# Antibody recognition of the molybdopterin synthase sulfur carrier subunit

The target was the eukaryotic molybdopterin synthase sulfur carrier subunit.

Target sequence: MRIKVLFFAKSREVAGLSEQVFELADGGNTEDLLHQIISAHPGLENVMKSCVFAVNQEYVRPCDKEPLKEGDEVAIIPPLSGG

Starting antibody Fv, numbered sequentially along each chain: VH: EVKLEESGGGLVQPGGSMKLSCAASGFSIKYNPMDWVRQSPEKGLEWVAEIQDQENGYAIHYAESVKGRFTVSRDDSKSSVYLQMNSLRAEDTGIYYCSGYGLQYWGQGTLVTVSA VL: QVVLTQSPGIMSASPGEKVTITCSASSSVDAIYWFQQKPGTSPKLWIYSTFRLISGVPARFRGSGSGTSYSLTISRMEAEDAATYYCQQRSDGTKTFGGGTKLEIK

Backbone model:
């Protein structure tokens, strides 16, 4: 199944992209997606520790193992970083 | 049902060349980084090379021990990854694995022996 | 260049025993990945991003650590856990493995 990931703020700066398509095995969840994001962008390892996902505009934590489906959009929502 | 199958291993003399192939089935490699990892009794597991997907510009990284001698490539239309190995040395001997999905899927490996 | 040192190199454990395998990095890394390998088979990714279990990995496994000091713990050893375990870092543009820890069942 194909998942579209949207990168914002720090995650966008580190990834160097505003969006990316990931392919998960059927039955994949938000924790599987986190693994693929970090595998594609090792520089996100620390950034992703404090991020939440917005799956179709609903906030979830990757550890909630929220099921994903074909065509889902997942936004990476980092905390606001003050300087 | 995800399968990675390496081929092209065998015996080669020091200074020789060899090309390994990896065929993927049961998933599309198009959106996935792909890696080569080797294993020997002396060194255990040793990462060799990574080639990223198209959305990451097909970026390539090599282990220092192989840089300048090995070339990784991919052909997404054939679901295949390749490792061209030149100027082979005895220390390159080992089982070579193809791996995908951030090192989650592994083939069974192909043996490369570099010996006079 | 980050070097990973695993300890011990070989150990034995009885069923039900708590097992701890360590991985020390020569400089700070962002995370450690763990692989399990049984004789005659390919390695399996077991734990990613320090503490996150791959789907299907038994809950008795735990990863922990930060900076230069990381560990894999099995709360209660089972016979099927006998394998070689490798740690790996991905923080410096390479994917360096540790030397491995062979875990045997008594």
């Amino acid at each position: 199944m194909r998942i579209k990931v949207l990168f914002f703020a720090k995650s966008r700066e580190v990834a160097g992209l505003s969006e990316q398509v990931f392919e998960l095995a059927d039955g994949g969840n938000t924790e599987d997606l986190l693994h693929q994001i970090i595998s594609a962008h090792p520089g996100l390892e620390n950034v992703m520790k404090s991020c939440v996902f917005a799956v179709n505009q609903e906030y979830v934590r990757p550890c909630d193992k929220e099921p994903l489906k074909e065509g889902d959009e997942v936004a990476i929502i980092p905390p606001l970083s003050g300087g | 049902e995800v399968k990675l199958e390496e081929s092209g291993g065998g015996l080669v003399q020091p200074g020789g060349s060899m090309k390994l192939s990896c065929a993927a089935s049961g998933f599309s490699i198009k959106y996935n980084p792909m890696d080569w990892v080797r294993q020997s009794p002396e060194k255990g597991l040793e990462w060799v090379a990574e080639i990223q997907d198209q959305e990451n510009g097909y970026a390539i990284h090599y282990a220092e021990s192989v840089k300048g001698r090995f070339t990784v490539s991919r052909d997404d239309s054939k679901s295949s990854v390749y490792l061209q190995m030149n100027s082979l040395r005895a220390e390159d001997t080992g089982i070579y694995y193809c791996s995908g999905y951030g090192l989650q899927y592994w083939g069974q490996g192909t043996l490369v022996t570099v010996s006079a | 260049q980050v070097v990973l040192t695993q300890s011990p190199g070989i150990m034995s454990a009885s069923p039900g025993e708590k097992v701890t395998i360590t991985c020390s990095a020569s400089s700070s890394v962002d995370a450690i990945y763990w692989f399990q390998q049984k004789p005659g088979t390919s390695p399996k990714l077991w734990i990613y991003s320090t503490f996150r279990l791959i789907s299907g990995v038994p809950a008795r496994f735990r990863g922990s650590g930060s900076g230069t000091s990381y560990s894999l713990t099995i709360s209660r050893m089972e016979a099927e856990d006998a394998a070689t375990y490798y740690c790996q870092q991905r923080s410096d543009g390479t994917k360096t493995f540790g030397g491995g820890t062979k875990l045997e069942i008594k």

All structures and effects reported here came from computational prediction rather than measurement.

## Heavy-chain CDR-H2 and the light-chain face

Our model suggested that heavy-chain Glu55→Phe with light-chain Ala31→Tyr and Tyr48→Leu greatly hindered recognition relative to the starting design, the initial reference. Originally, heavy-chain Glu55 hydrogen-bonded to the target Val21 backbone, light-chain Ala31 lay against target Glu45, and light-chain Tyr48 bonded to the target Glu31 backbone. The variant could not be placed reliably, and no single replacement could be blamed.

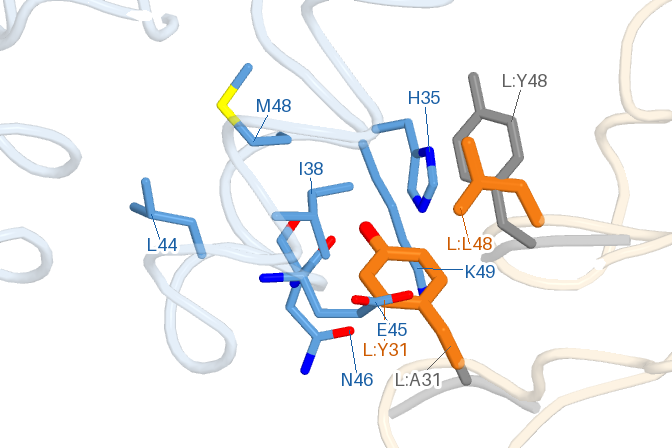
Light-chain Tyr48→Leu and Ala31→Tyr overlaid on the reference pose near target His35 and Glu45, with old side chains gray, new ones orange and target residues blue. The close-ups each come from a single predicted structure, whose polar contacts are dashed; the discussion ignores those that don't recur across predictions.

Per the model, heavy-chain Glu55→Leu alone probably impaired recognition severely, leaving no dependable pose. Leucine lacks the polar tip with which this CDR-H2 residue reached the target Val21 backbone, suggesting that packing against target Gln20 was insufficient.

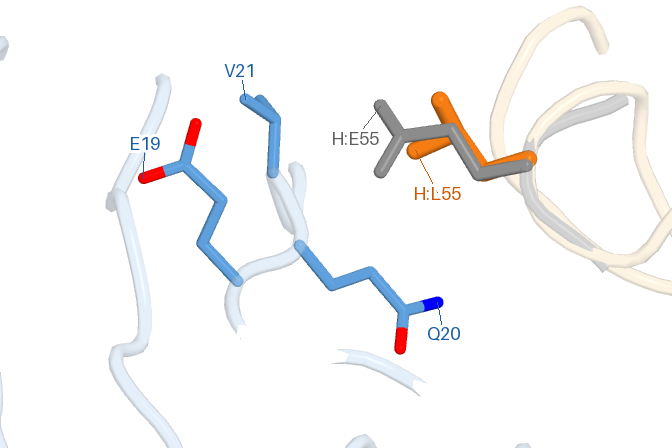
Heavy-chain Glu55→Leu overlaid on the reference pose beside target Gln20 and Val21.

Grafting heavy-chain Gln52→Trp, Glu55→Val and Asn56→Phe onto the reference greatly loosened its predicted grip. Heavy-chain Gln52 and Asn56 had only grazed the region around target Ala40. No convincing complex emerged, possibly because the more hydrophobic CDR-H2 again lacked a partner for the target Val21 backbone.

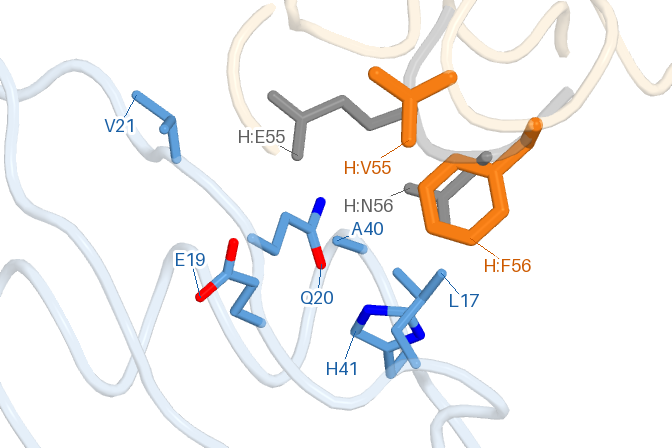
Heavy-chain Glu55→Val and Asn56→Phe superimposed on the reference near target Gln20, Val21 and His41.

## Loops facing target Gln36 and Glu45

According to the model, heavy-chain Asn32→Arg and Tyr101→Trp with light-chain Arg52→Leu likely diminished binding sharply. In CDR-H3, Tyr101 had bonded to the backbone of target Glu23 and Ala25, while light-chain Arg52 rested on target Leu34. Tryptophan may have fitted poorly, but the uncertain pose and accompanying replacements left this unresolved.

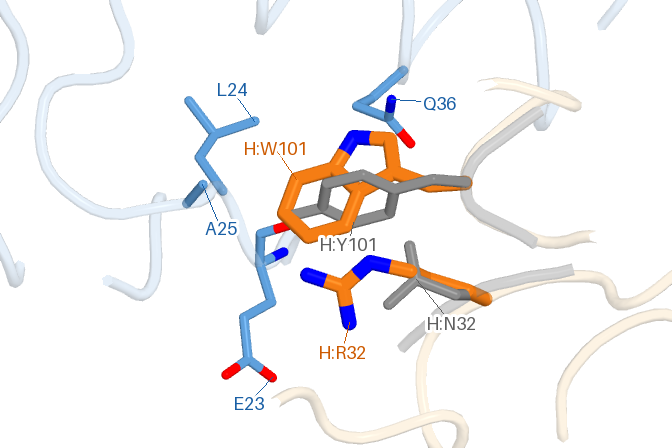
Heavy-chain Tyr101→Trp and Asn32→Arg superimposed on the reference near target Glu23, Leu24 and Gln36.

Light-chain Asp30→Arg amounted to a large predicted setback. This CDR-L1 aspartate had packed against target Glu45 and hydrogen-bonded to target Asn46. Although arginine might seem suited to a nearby glutamate, no reliable pose resulted, suggesting that a short hydrogen-bond acceptor fitted better.

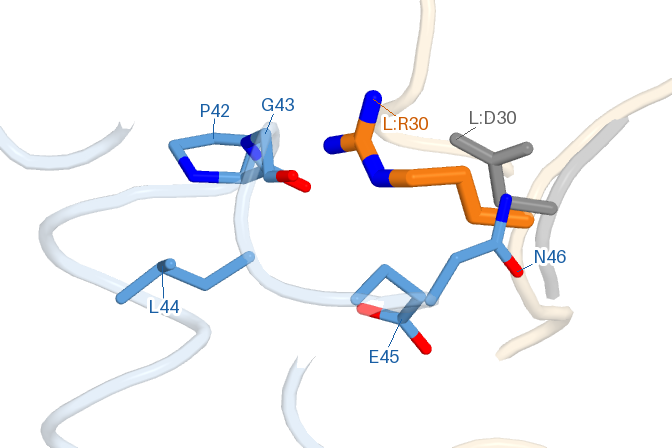
Light-chain Asp30→Arg overlaid on the reference pose beside target Glu45 and Asn46.

With heavy-chain Tyr31→Phe and light-chain Tyr33→Arg and Arg52→Lys, predicted binding deteriorated markedly. Heavy-chain Tyr31 had covered target Arg2, Val21 and Glu23, and light-chain Tyr33 had bonded to target Glu45. Both tyrosine hydroxyls disappeared, but their importance could not be judged from this combined, poorly positioned variant.

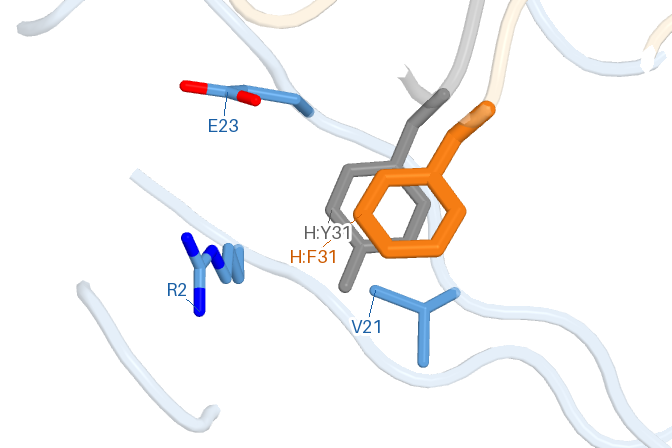
Heavy-chain Tyr31→Phe superimposed on the reference near target Arg2, Val21 and Glu23.

Our model suggested that heavy-chain Asn32→His enhanced recognition, and this design became the reference. The CDR-H1 asparagine had merely brushed target Glu23 and Gln36, whereas histidine hydrogen-bonded to that glutamine, plausibly because its polar ring reached farther.

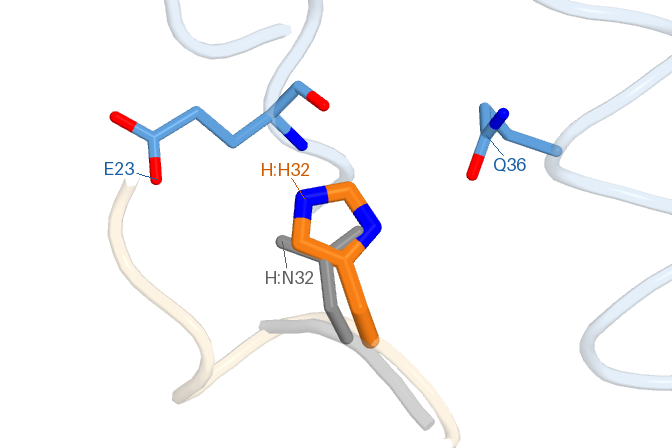
Heavy-chain Asn32→His beside target Glu23 and Gln36.

Per the model, light-chain Ser49→Glu probably impaired recognition severely. The small CDR-L2 serine had hydrogen-bonded to target Glu45. A longer, negatively charged side chain could have crowded and repelled that partner, although no trustworthy pose was available to confirm this.

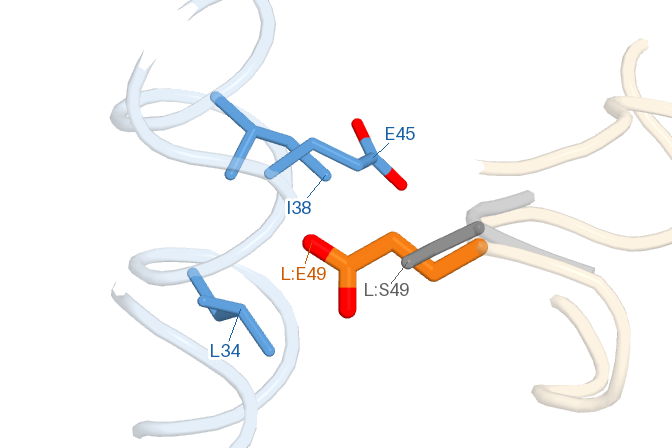
Light-chain Ser49→Glu overlaid on the reference pose near target Ile38 and Glu45.

## The target strand at Val21

Grafting heavy-chain Glu55→Gln onto the reference greatly improved its predicted grip, and the replacement was carried forward. Glutamine kept the bond to the target Val21 backbone and packed against target Val21 as well as Gln20. Given the leucine result, the site apparently preferred a neutral but polar tip.

Elsewhere, heavy-chain His32 switched its hydrogen bond from target Gln36 to Glu23, and light-chain Arg90 gained one to target Ser39. Heavy-chain Tyr101 and Gln104 lost their respective bonds to target Ala25 and His35.

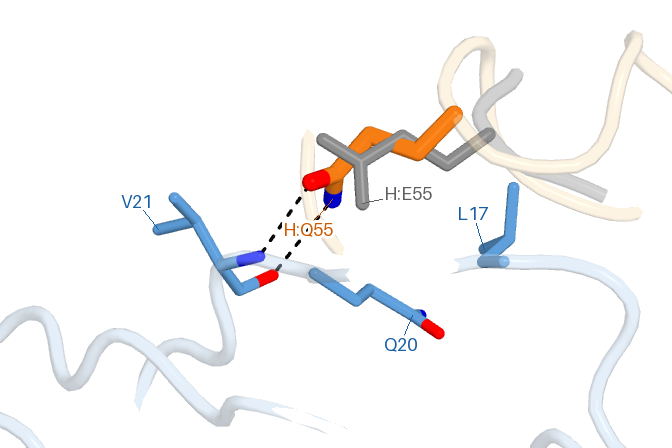
Heavy-chain Glu55→Gln beside target Leu17, Gln20 and Val21.

## Around the target helix at His35

According to the model, heavy-chain Tyr105→Phe with light-chain Ser49→Asp and Arg90→Tyr likely diminished binding sharply, leaving the pose uncertain. Aspartate again put negative charge near target Glu45, while tyrosine displaced the CDR-L3 arginine that had bonded to target Ser39. Either could have contributed.

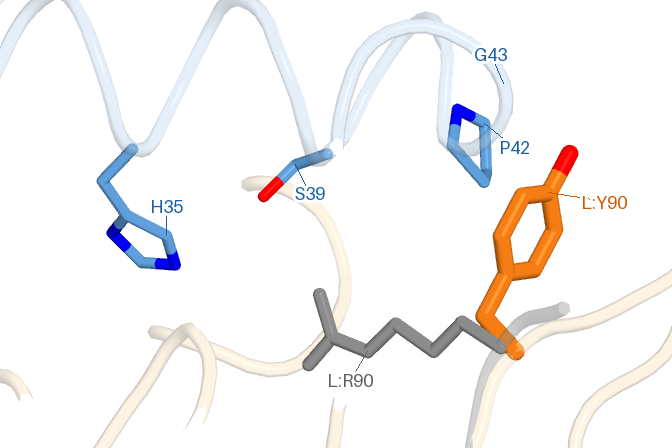
Light-chain Arg90→Tyr superimposed on the reference near target Ser39 and Pro42.

Light-chain Tyr48→His amounted to a roughly neutral change in the prediction and was not retained. At this framework position, histidine still lay against target His35 but gave up target Ile38 and the bond to the target Glu31 backbone. Heavy-chain Gln104 also lost its packing against target His35. New contact between light-chain Arg52 and target Glu31 may have compensated.

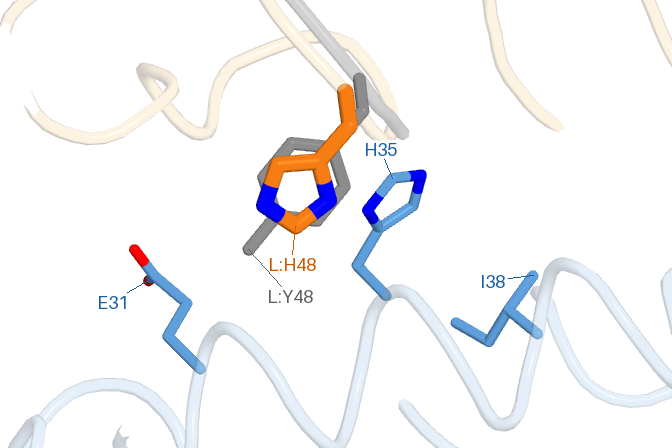
Light-chain Tyr48→His beside target Glu31, His35 and Ile38.

With heavy-chain Tyr105→Met, predicted binding persisted essentially unchanged, and the reference stood. Tyrosine had only skimmed target Ala25 and methionine made no lasting contact, consistent with a peripheral CDR-H3 position. Heavy-chain Gln104 regained its bond to target His35 without evident benefit.

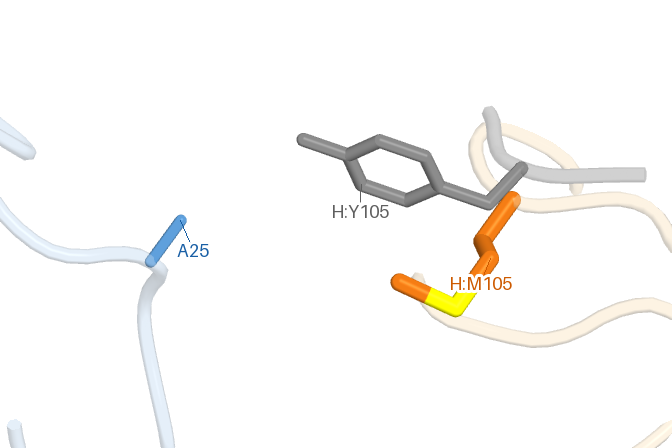
Heavy-chain Tyr105→Met near target Ala25.

Our model suggested that heavy-chain Ser28→Asn and Tyr101→Gln with light-chain Tyr48→Thr greatly hindered recognition. The heavy-chain ring had rested on target Leu24 and Gln36, and the light-chain ring on target His35 and Ile38. Losing this aromatic packing may explain why no credible complex emerged.

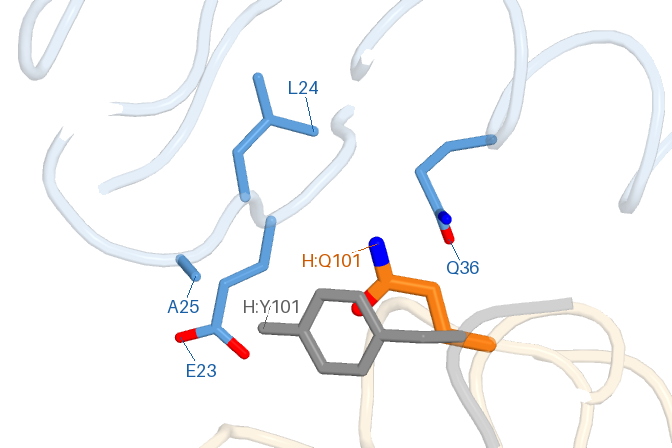
Heavy-chain Tyr101→Gln overlaid on the reference pose near target Leu24 and Gln36.

## Heavy-chain CDR-H3 and CDR-H1

Per the model, heavy-chain Gly102→Thr probably impaired recognition severely. Threonine exchanged glycine's backbone bond to target His35 for packing against target Ser39. The backbone bond from heavy-chain Tyr101 to target Gln36 also vanished, as did the salt bridge from light-chain Arg52 to target Glu31, suggesting that the antibody sat differently on the helix.

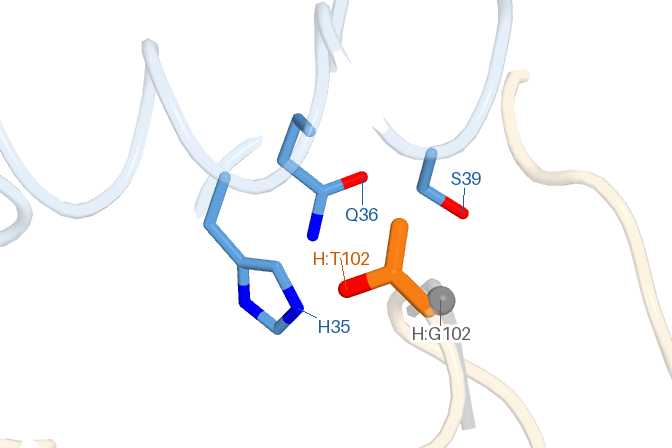
Heavy-chain Gly102→Thr beside target His35, Gln36 and Ser39.

Grafting heavy-chain Asn56→Ser and Tyr101→His with light-chain Ala31→Asn onto the reference greatly loosened its predicted grip. The smaller CDR-H3 ring held target Gln36 but lost target Leu24, and light-chain Arg90 lost its bond to target Ser39. New hydrogen bonds, including that from light-chain Asn31 to target Glu45, apparently did not offset the losses.

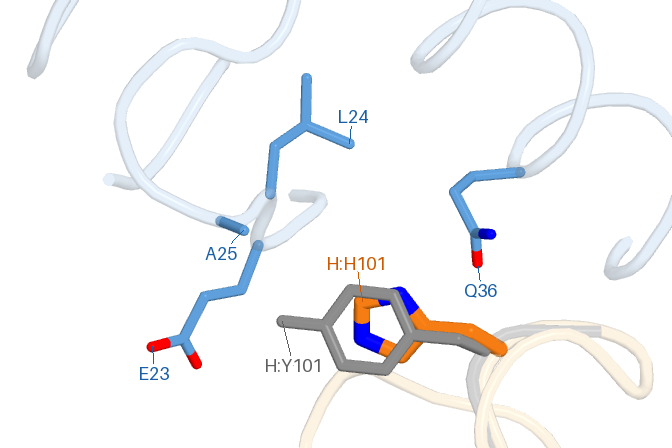
Heavy-chain Tyr101→His beside target Leu24 and Gln36.

According to the model, heavy-chain Ser28→Thr, Pro33→Gln and Met34→Ile likely enhanced binding, and all three entered the reference. Within CDR-H1, Thr28 kept the backbone bond to target Glu23 and added a side-chain bond, Gln33 grazed target Ser39 and Ala40, and Ile34 made no persistent contact. Heavy-chain Gln52 lost a bond to the target Ala40 backbone. Threonine offered a plausible explanation, but its contribution was not isolated.

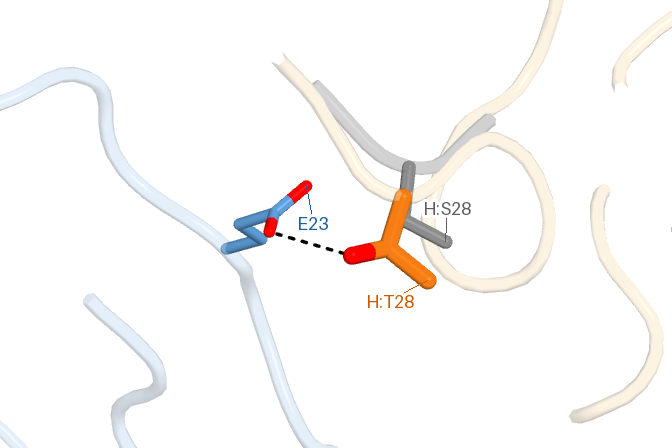
Heavy-chain Ser28→Thr beside target Glu23.

Heavy-chain His32→Pro with light-chain Ser49→Thr and Ile54→Leu amounted to a large predicted setback, with no reliable pose. Proline could not reproduce histidine's bond to target Glu23, and threonine's extra methyl may have crowded target Glu45. Light-chain Ile54 had scarcely reached target His35, but the individual effects remained inseparable.

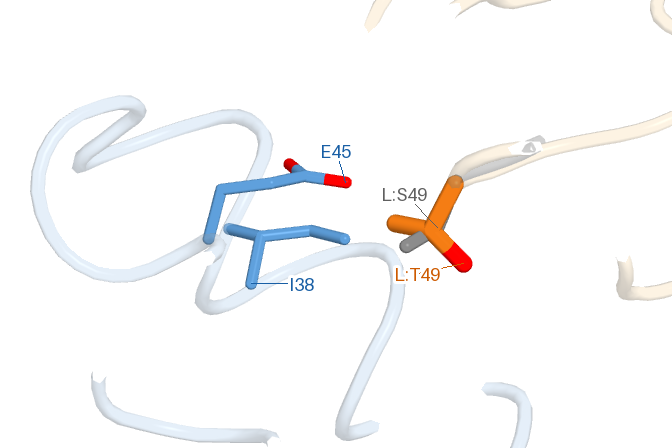
Light-chain Ser49→Thr superimposed on the reference near target Ile38 and Glu45.

With heavy-chain Gly102→Phe, predicted binding deteriorated relative to the reference. The ring lay against target Gln36, Ser39 and Ala40, but the backbone bond to target His35 was lost, as with threonine. Glycine's backbone geometry therefore seemed more valuable than added packing.

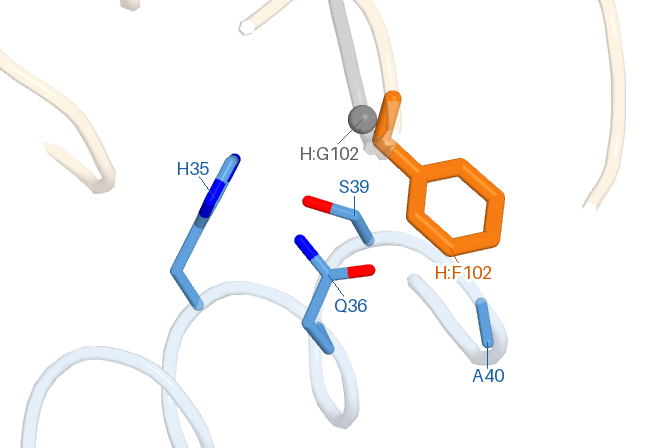
Heavy-chain Gly102→Phe beside target His35, Gln36, Ser39 and Ala40.

## The assembled interface

The best design carried heavy-chain Ser28→Thr, Asn32→His, Pro33→Gln, Met34→Ile and Glu55→Gln with an unchanged light chain, and was predicted to bind far better than the starting antibody.

Its sequence was: VH: EVKLEESGGGLVQPGGSMKLSCAASGFTIKYHQIDWVRQSPEKGLEWVAEIQDQQNGYAIHYAESVKGRFTVSRDDSKSSVYLQMNSLRAEDTGIYYCSGYGLQYWGQGTLVTVSA VL: QVVLTQSPGIMSASPGEKVTITCSASSSVDAIYWFQQKPGTSPKLWIYSTFRLISGVPARFRGSGSGTSYSLTISRMEAEDAATYYCQQRSDGTKTFGGGTKLEIK

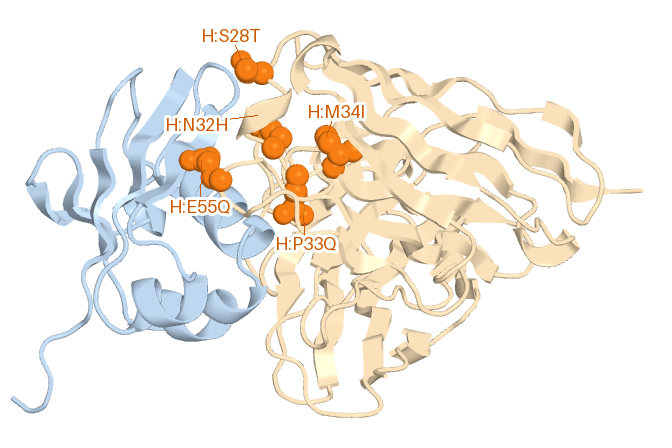
The whole final complex, with the target pale blue, the antibody pale orange and side chains differing from the start as orange spheres.

Along the target strand, the predictions favored a neutral amide at heavy-chain position 55 for the target Val21 backbone and histidine at heavy-chain position 32 for target Glu23, possibly assisted by heavy-chain Thr28. The favored designs also kept the aromatic packing of heavy-chain Tyr31 and Tyr101, although neither was varied alone.

Against the target's helical face, the predictions favored glycine at heavy-chain position 102 and accepted either tyrosine or histidine at light-chain position 48. They favored the short, polar light-chain Asp30 and Ser49 beside target Asn46 and Glu45, while light-chain Tyr33, Arg52 and Arg90 supplied polar contacts to target Glu45, Glu31 and Ser39, respectively. They argued against hydrophobic replacements at heavy-chain position 55, added bulk at heavy-chain position 102, arginine at light-chain position 30 and negative charge at light-chain position 49.